# Side-chain swaps in a nanobody against a DUF7768 protein

The target is a DUF7768 domain-containing protein from Streptomyces: MIEAKPASPLLVYVACPSRMASRADEFQNVVVEGGHAPLNPFLAFPYPLFEGGPPGRERTLEWCCRLIDICDEVWLFGISAGTLFEVQHLLSRGRRKDLRDFTDVYDDEVETRRFELEQLIAQA

The starting nanobody, numbered sequentially like the target, is: QVQLVESGGGSVQAGGSLRLSCAASGSISGFMKMGWYRQAPGKQRELVAAILSSGYISYADFVKGRFTISRDNAKNTVYLQMNSLKPEDTAVYYCKAIRINEDNPHLLDQYWGQGTQVTVSS

Predicted structure:
Amino acid sequence: MIEAKPASPLLVYVACPSRMASRADEFQNVVVEGGHAPLNPFLAFPYPLFEGGPPGRERTLEWCCRLIDICDEVWLFGISAGTLFEVQHLLSRGRRKDLRDFTDVYDDEVETRRFELEQLIAQA
Amino acid sequence: QVQLVESGGGSVQAGGSLRLSCAASGSISGFMKMGWYRQAPGKQRELVAAILSSGYISYADFVKGRFTISRDNAKNTVYLQMNSLKPEDTAVYYCKAIRINEDNPHLLDQYWGQGTQVTVSS
């Protein structure tokens, strides 16, 4: 039998709504199990010090988008105003191929929010 | 291809219980998510409960501890135990399963059952 080739390692941004932040460790483990390195924004920018602290939400999102620019792929685990902003950023760079959408698996609110994501993707 | 067959639906008085079953035609070990959805007349289909391959379980807010999802990998079956049923639980209940597409890992294969009617009379 021919040896299986190892997967190419990627740096993967974990796109996760703040309402699902308690599960961010679970999502970064999904990336690790895929053979890749996760970039977990909640570890990079702890909520009390950034989004919930003096920098605030907008500055924190700007830094998150800079992290996205250096990652190979963005894996989307839930839909929120924040993650839609991050997806819009990725799409504005012409990087639709770098988006992996896992929201149907992990986001319990996906049914009420899917149309927002579909509109963004369709316009890319 | 995977076929999902729901059973266990029916009519019950308010306060009663039902147990729904969703039998898969093949192994469920490769699915990332299996779950139950429902659709009442004139309403959109909504999530009721889901169980992930990791064992993570989620419930819709309206469940409020009344329903329990479980799975039996040996029988390739997912269950929904529904207790303390209310008339507003009346709906068609659908089983859903999700796995990564074999040819394109950026896509998900989603499978639905045909549905089973649950009717709760006051």

Every structure and binding outcome here is computed, and none is measured.

## L52->V

With L52->V in the binder's CDR2, interaction with the target is predicted to be favoured. Valine packs on target Y106 as leucine does, while binder S54 gains a hydrogen bond and packing with target E26. The shorter side chain may let the loop settle closer. Binder L47 loses contact with target D108, and binder K96 no longer sits near the like-charged target R114. This mutant becomes the current lead.

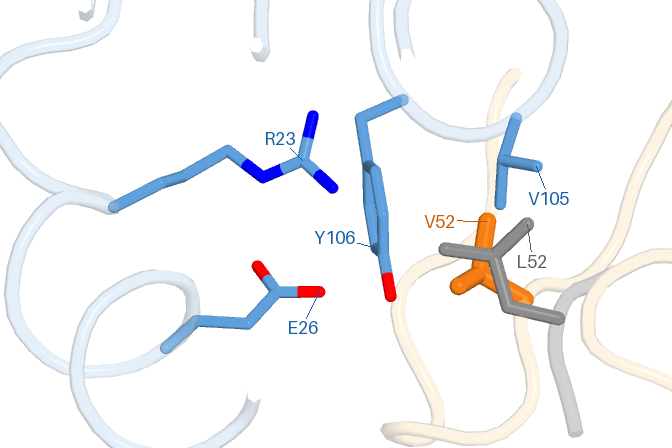
L52->V near target R23, E26, V105 and Y106, with the old side chain gray, the new one orange and target residues blue. Here and below, any dashes link polar atoms that lie close in one sampled model; the discussion ignores those that don't recur across predictions.

## S54->N

S54->N, also in CDR2, gives a binder predicted to be far looser than the current lead. Asparagine keeps serine's hydrogen bond and packing with target E26, so the local contacts do not explain the drop. Binder K96 is again near target R114, a repulsion that may contribute.

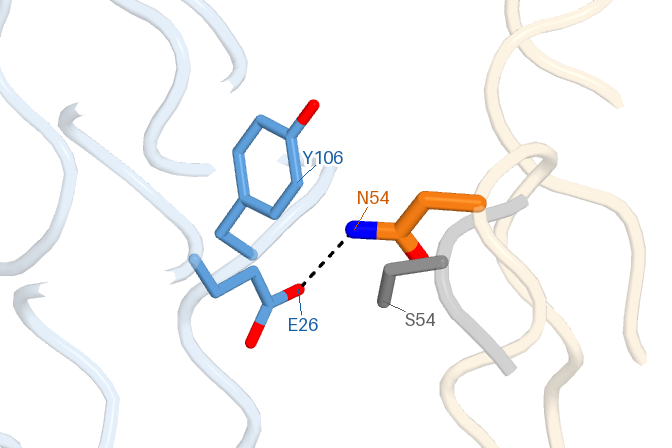
S54->N beside target E26 and Y106.

## M32->Y

With M32->Y in CDR1, predicted affinity falls far below that of the current lead. Methionine lies against target F102, V105 and Y106, whereas the tyrosine mutant cannot be placed reliably. A flexible chain probably adapts to this hydrophobic patch better than a rigid ring.

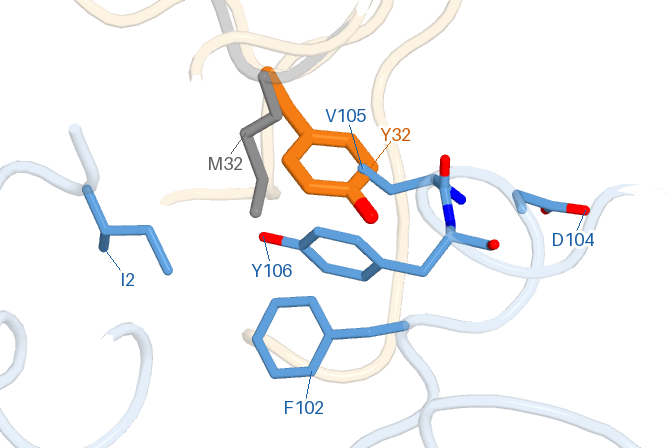
M32->Y laid onto the earlier pose, with target F102, D104, V105 and Y106.

## S54->H and Y56->E

Set against the current lead, the CDR2 mutant carrying S54->H and Y56->E is predicted to bind far worse. The original serine hydrogen-bonds to target E26, and the tyrosine rests on target R23. Glutamate could in principle pair with that arginine, but no dependable binding geometry emerges, and the two swaps cannot be judged separately.

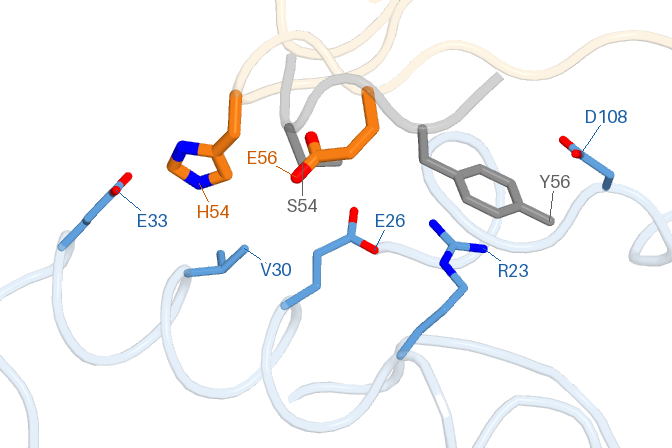
S54->H and Y56->E near target R23, E26, V30 and D108.

## K33->Y

The modelled interface for K33->Y in CDR1 is far poorer than the current lead's. Lysine hydrogen-bonds to the backbone of target D104 and packs on V105. With tyrosine the arrangement is uncertain, perhaps because a neutral ring cannot replace a long, positively charged donor beside an acidic stretch.

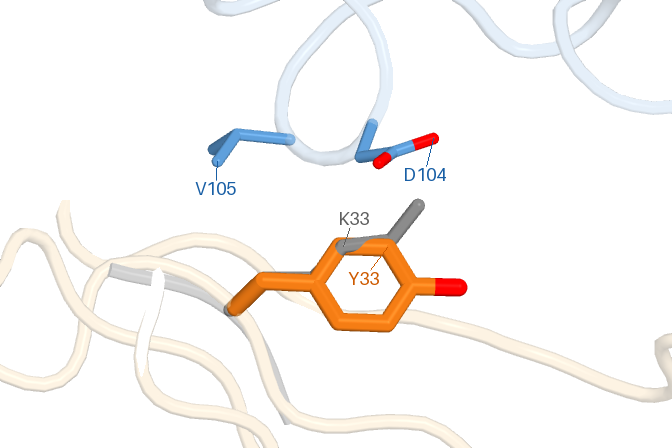
K33->Y laid onto the earlier pose, with target D104 and V105.

## I98->Y and L108->P

With I98->Y and L108->P in CDR3, interaction is predicted to be strongly disfavoured. In the current lead, I98 packs on target D104 and V105, and L108 on target F102. The mutant finds no convincing fit. Tyrosine may crowd the site or proline may distort the loop.

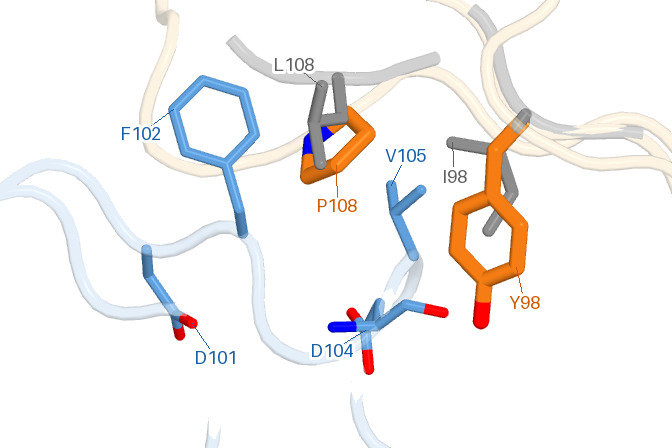
I98->Y and L108->P laid onto the earlier pose, with target D101, F102, D104 and V105.

## V52->K and P105->D

V52->K in CDR2 with P105->D in CDR3 yields a binder expected to be much looser than the current lead. Valine packs on target Y106, and the proline's backbone hydrogen-bonds to target R100. The mutant's position is unresolved. Either a charge at a hydrophobic contact or the loss of proline's rigidity could be responsible.

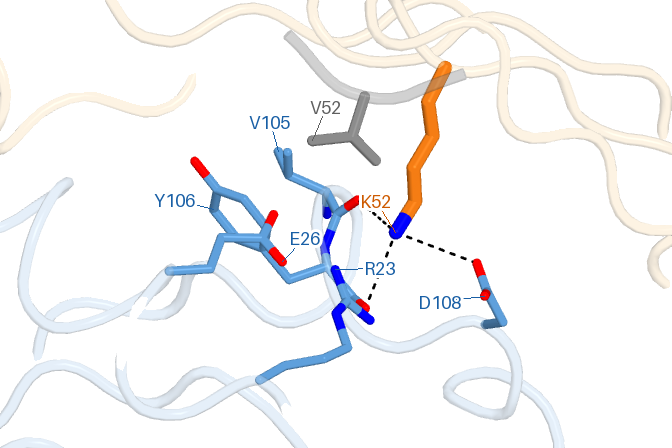
V52->K near target R23, E26, V105, Y106 and D108.

## S54->W

With S54->W, predicted affinity drops steeply from the current lead. Serine's small hydroxyl reaches target E26, but the tryptophan mutant has no well-defined placement. Together with the asparagine result, this suggests little tolerance for larger side chains here.

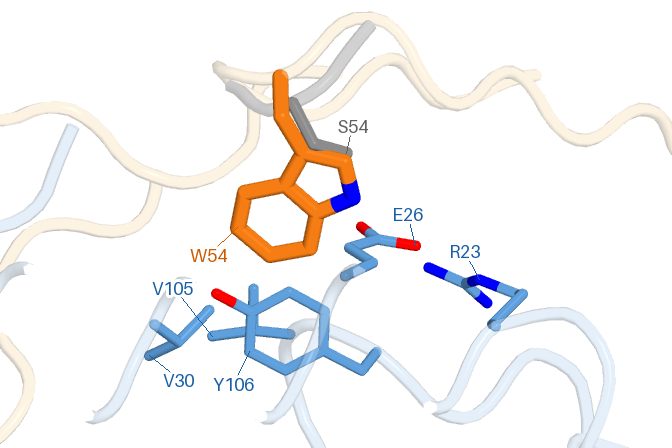
S54->W laid onto the earlier pose, with target R23, E26, V30, V105 and Y106.

## I98->L

Compared with the current lead, I98->L is predicted to bind worse. Leucine still packs on target D104 and V105, but binder Q110 loses its hydrogen bond to D104. Moving the side-chain branch may shift neighbouring residues enough to break it.

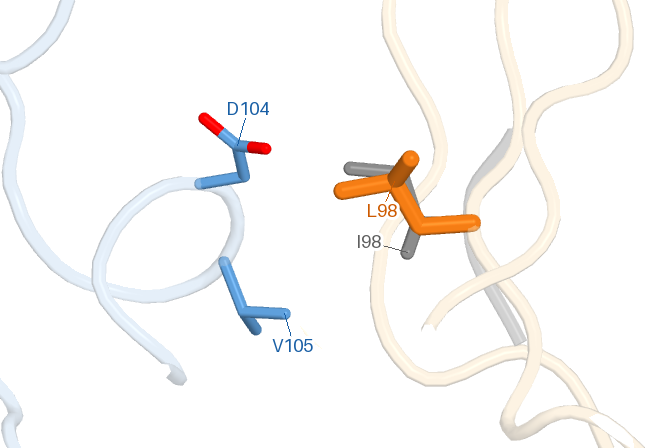
I98->L beside target D104 and V105.

## H106->F and Q110->P

The predicted interface for H106->F with Q110->P, both in CDR3, is much poorer than the current lead's. The histidine packs on target R100, and the glutamine hydrogen-bonds to target D104. Neither replacement has a polar side chain, and proline also restricts the backbone. The modelled complex is too uncertain to show which matters.

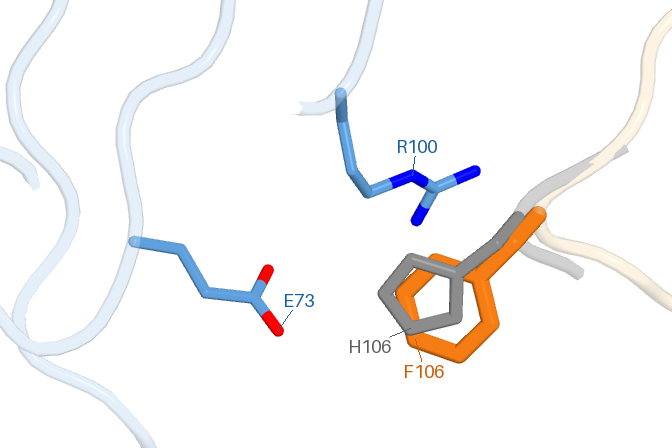
H106->F near target E73 and R100.

## I98->V

With I98->V, interaction is predicted to be heavily disfavoured. Valine is only one carbon short of the isoleucine that packs on target D104 and V105, yet the mutant cannot be positioned with confidence. Given the leucine result, this site seems to need both isoleucine's length and its branching.

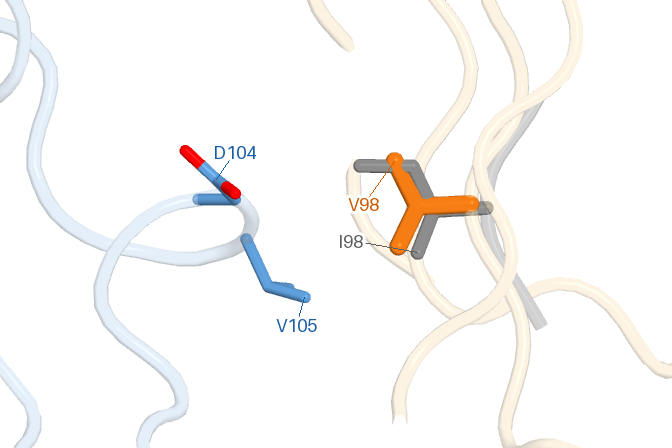
I98->V beside target D104 and V105.

## Q110->H

Q110->H gives a binder predicted to be tighter than the current lead. Glutamine's hydrogen bond to target D104 gives way to histidine packing on the same residue. The flat ring may fit that surface better, though the contacts alone do not establish why. The swap joins V52 in the current lead.

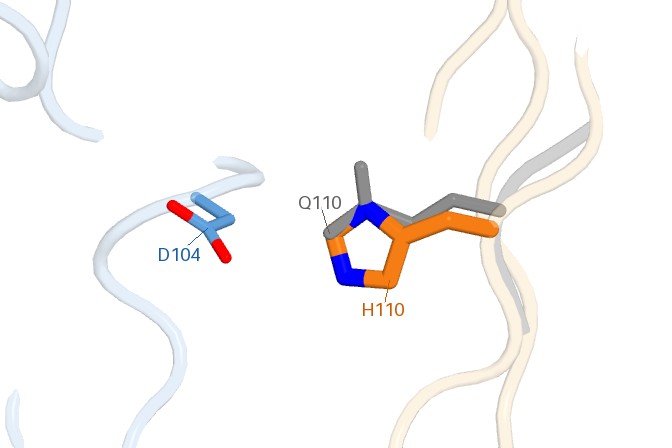
Q110->H beside target D104.

## L108->A

With L108->A, predicted affinity is greatly reduced relative to the current lead. Leucine now only grazes target D101 and V105, yet the alanine mutant has no trustworthy placement. Such light contacts do not account for the loss, so side-chain bulk here may also support CDR3's shape.

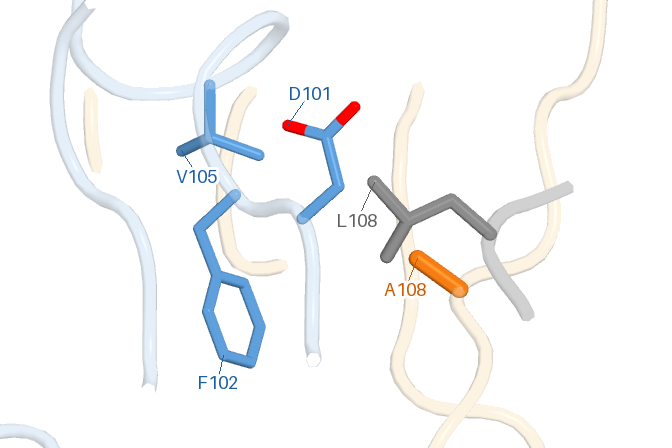
L108->A near target D101, F102 and V105.

## K33->R and L108->H

Against the current lead, the mutant with K33->R and L108->H is predicted to bind better. Arginine keeps lysine's packing on target V105, moves the backbone hydrogen bond from D104 to V105, and adds a salt bridge to target D108. Histidine replaces leucine's glancing contacts with packing on target F102 and D104 and a hydrogen bond to D104.

Binder L47 regains target D108, while binder M32 loses target F102 and Y106. Both new side chains suit an acidic surface, but neither can be credited alone. Both pass into the current lead.

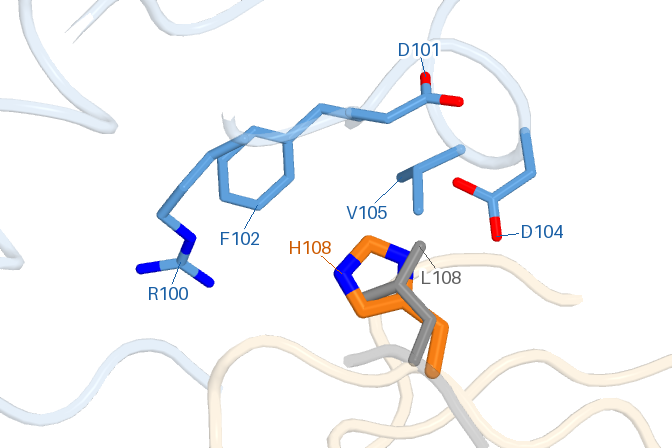
L108->H near target R100, D101, F102, D104 and V105.

## V52->Y

The modelled interface for V52->Y is poorer than the current lead's. Tyrosine keeps the packing on target Y106, reaches R23 and hydrogen-bonds to D108. Binder M32 and H108 also pick up target F102 and V105, respectively, but binder I98 loses target D104. The larger ring may displace the binder at a cost that the added contacts do not repay.

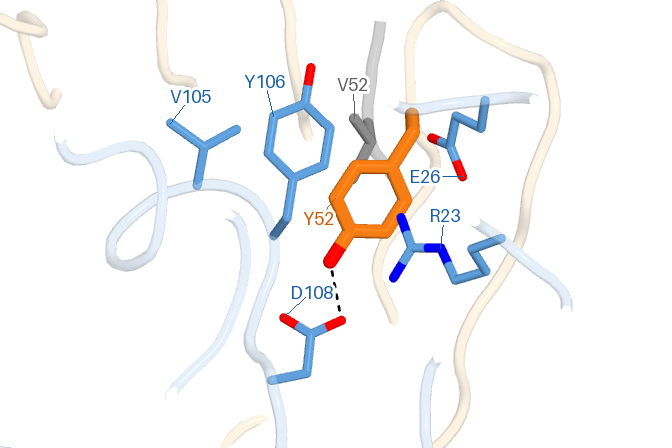
V52->Y near target R23, E26, V105, Y106 and D108.

## The resulting design

The best design carries K33->R, L52->V, L108->H and Q110->H: QVQLVESGGGSVQAGGSLRLSCAASGSISGFMRMGWYRQAPGKQRELVAAIVSSGYISYADFVKGRFTISRDNAKNTVYLQMNSLKPEDTAVYYCKAIRINEDNPHLHDHYWGQGTQVTVSS

It is predicted to bind far better than the starting nanobody, and its interface is modelled with confidence.

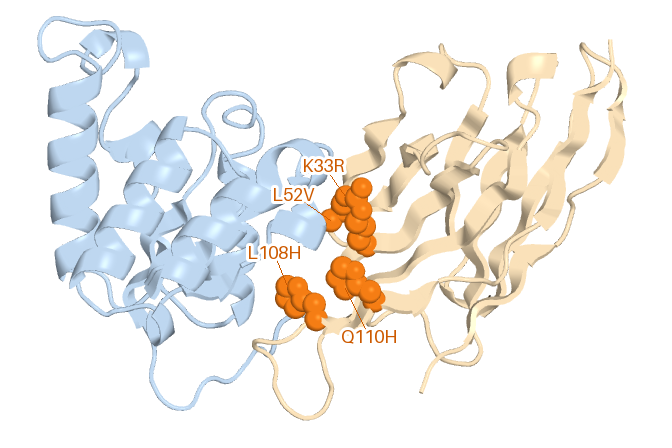
The whole complex, with the target pale blue, the binder pale orange and side chains that differ from the start as orange spheres.

## What this target wants

The predictions favour a binder that covers target F102, V105 and Y106 while offering polar partners to the acidic D104 and D108. For packing, they favour flexible M32 and precisely shaped I98 against target V105, and compact V52 against target Y106.

Around the acids, they favour a long, positive side chain at binder position 33 and histidines at 108 and 110, although R33 and H108 are supported only as a pair. In the best design, both histidines pack on and hydrogen-bond to target D104, while binder R33, L47 and S58 engage target D108.

Elsewhere, small, polar S54 meets target E26, Y56 rests on target R23, and P105 and H106 hold target R100. The evidence for keeping the last three comes only from double swaps.

The predictions argue against tyrosine at binder positions 32, 33 and 52, enlarging S54, trimming position 108 to alanine, and even conservative swaps of I98. Both mutants that add a CDR3 proline also fare badly, though each carries another swap. Extra contacts appear to help only when the existing fit is preserved.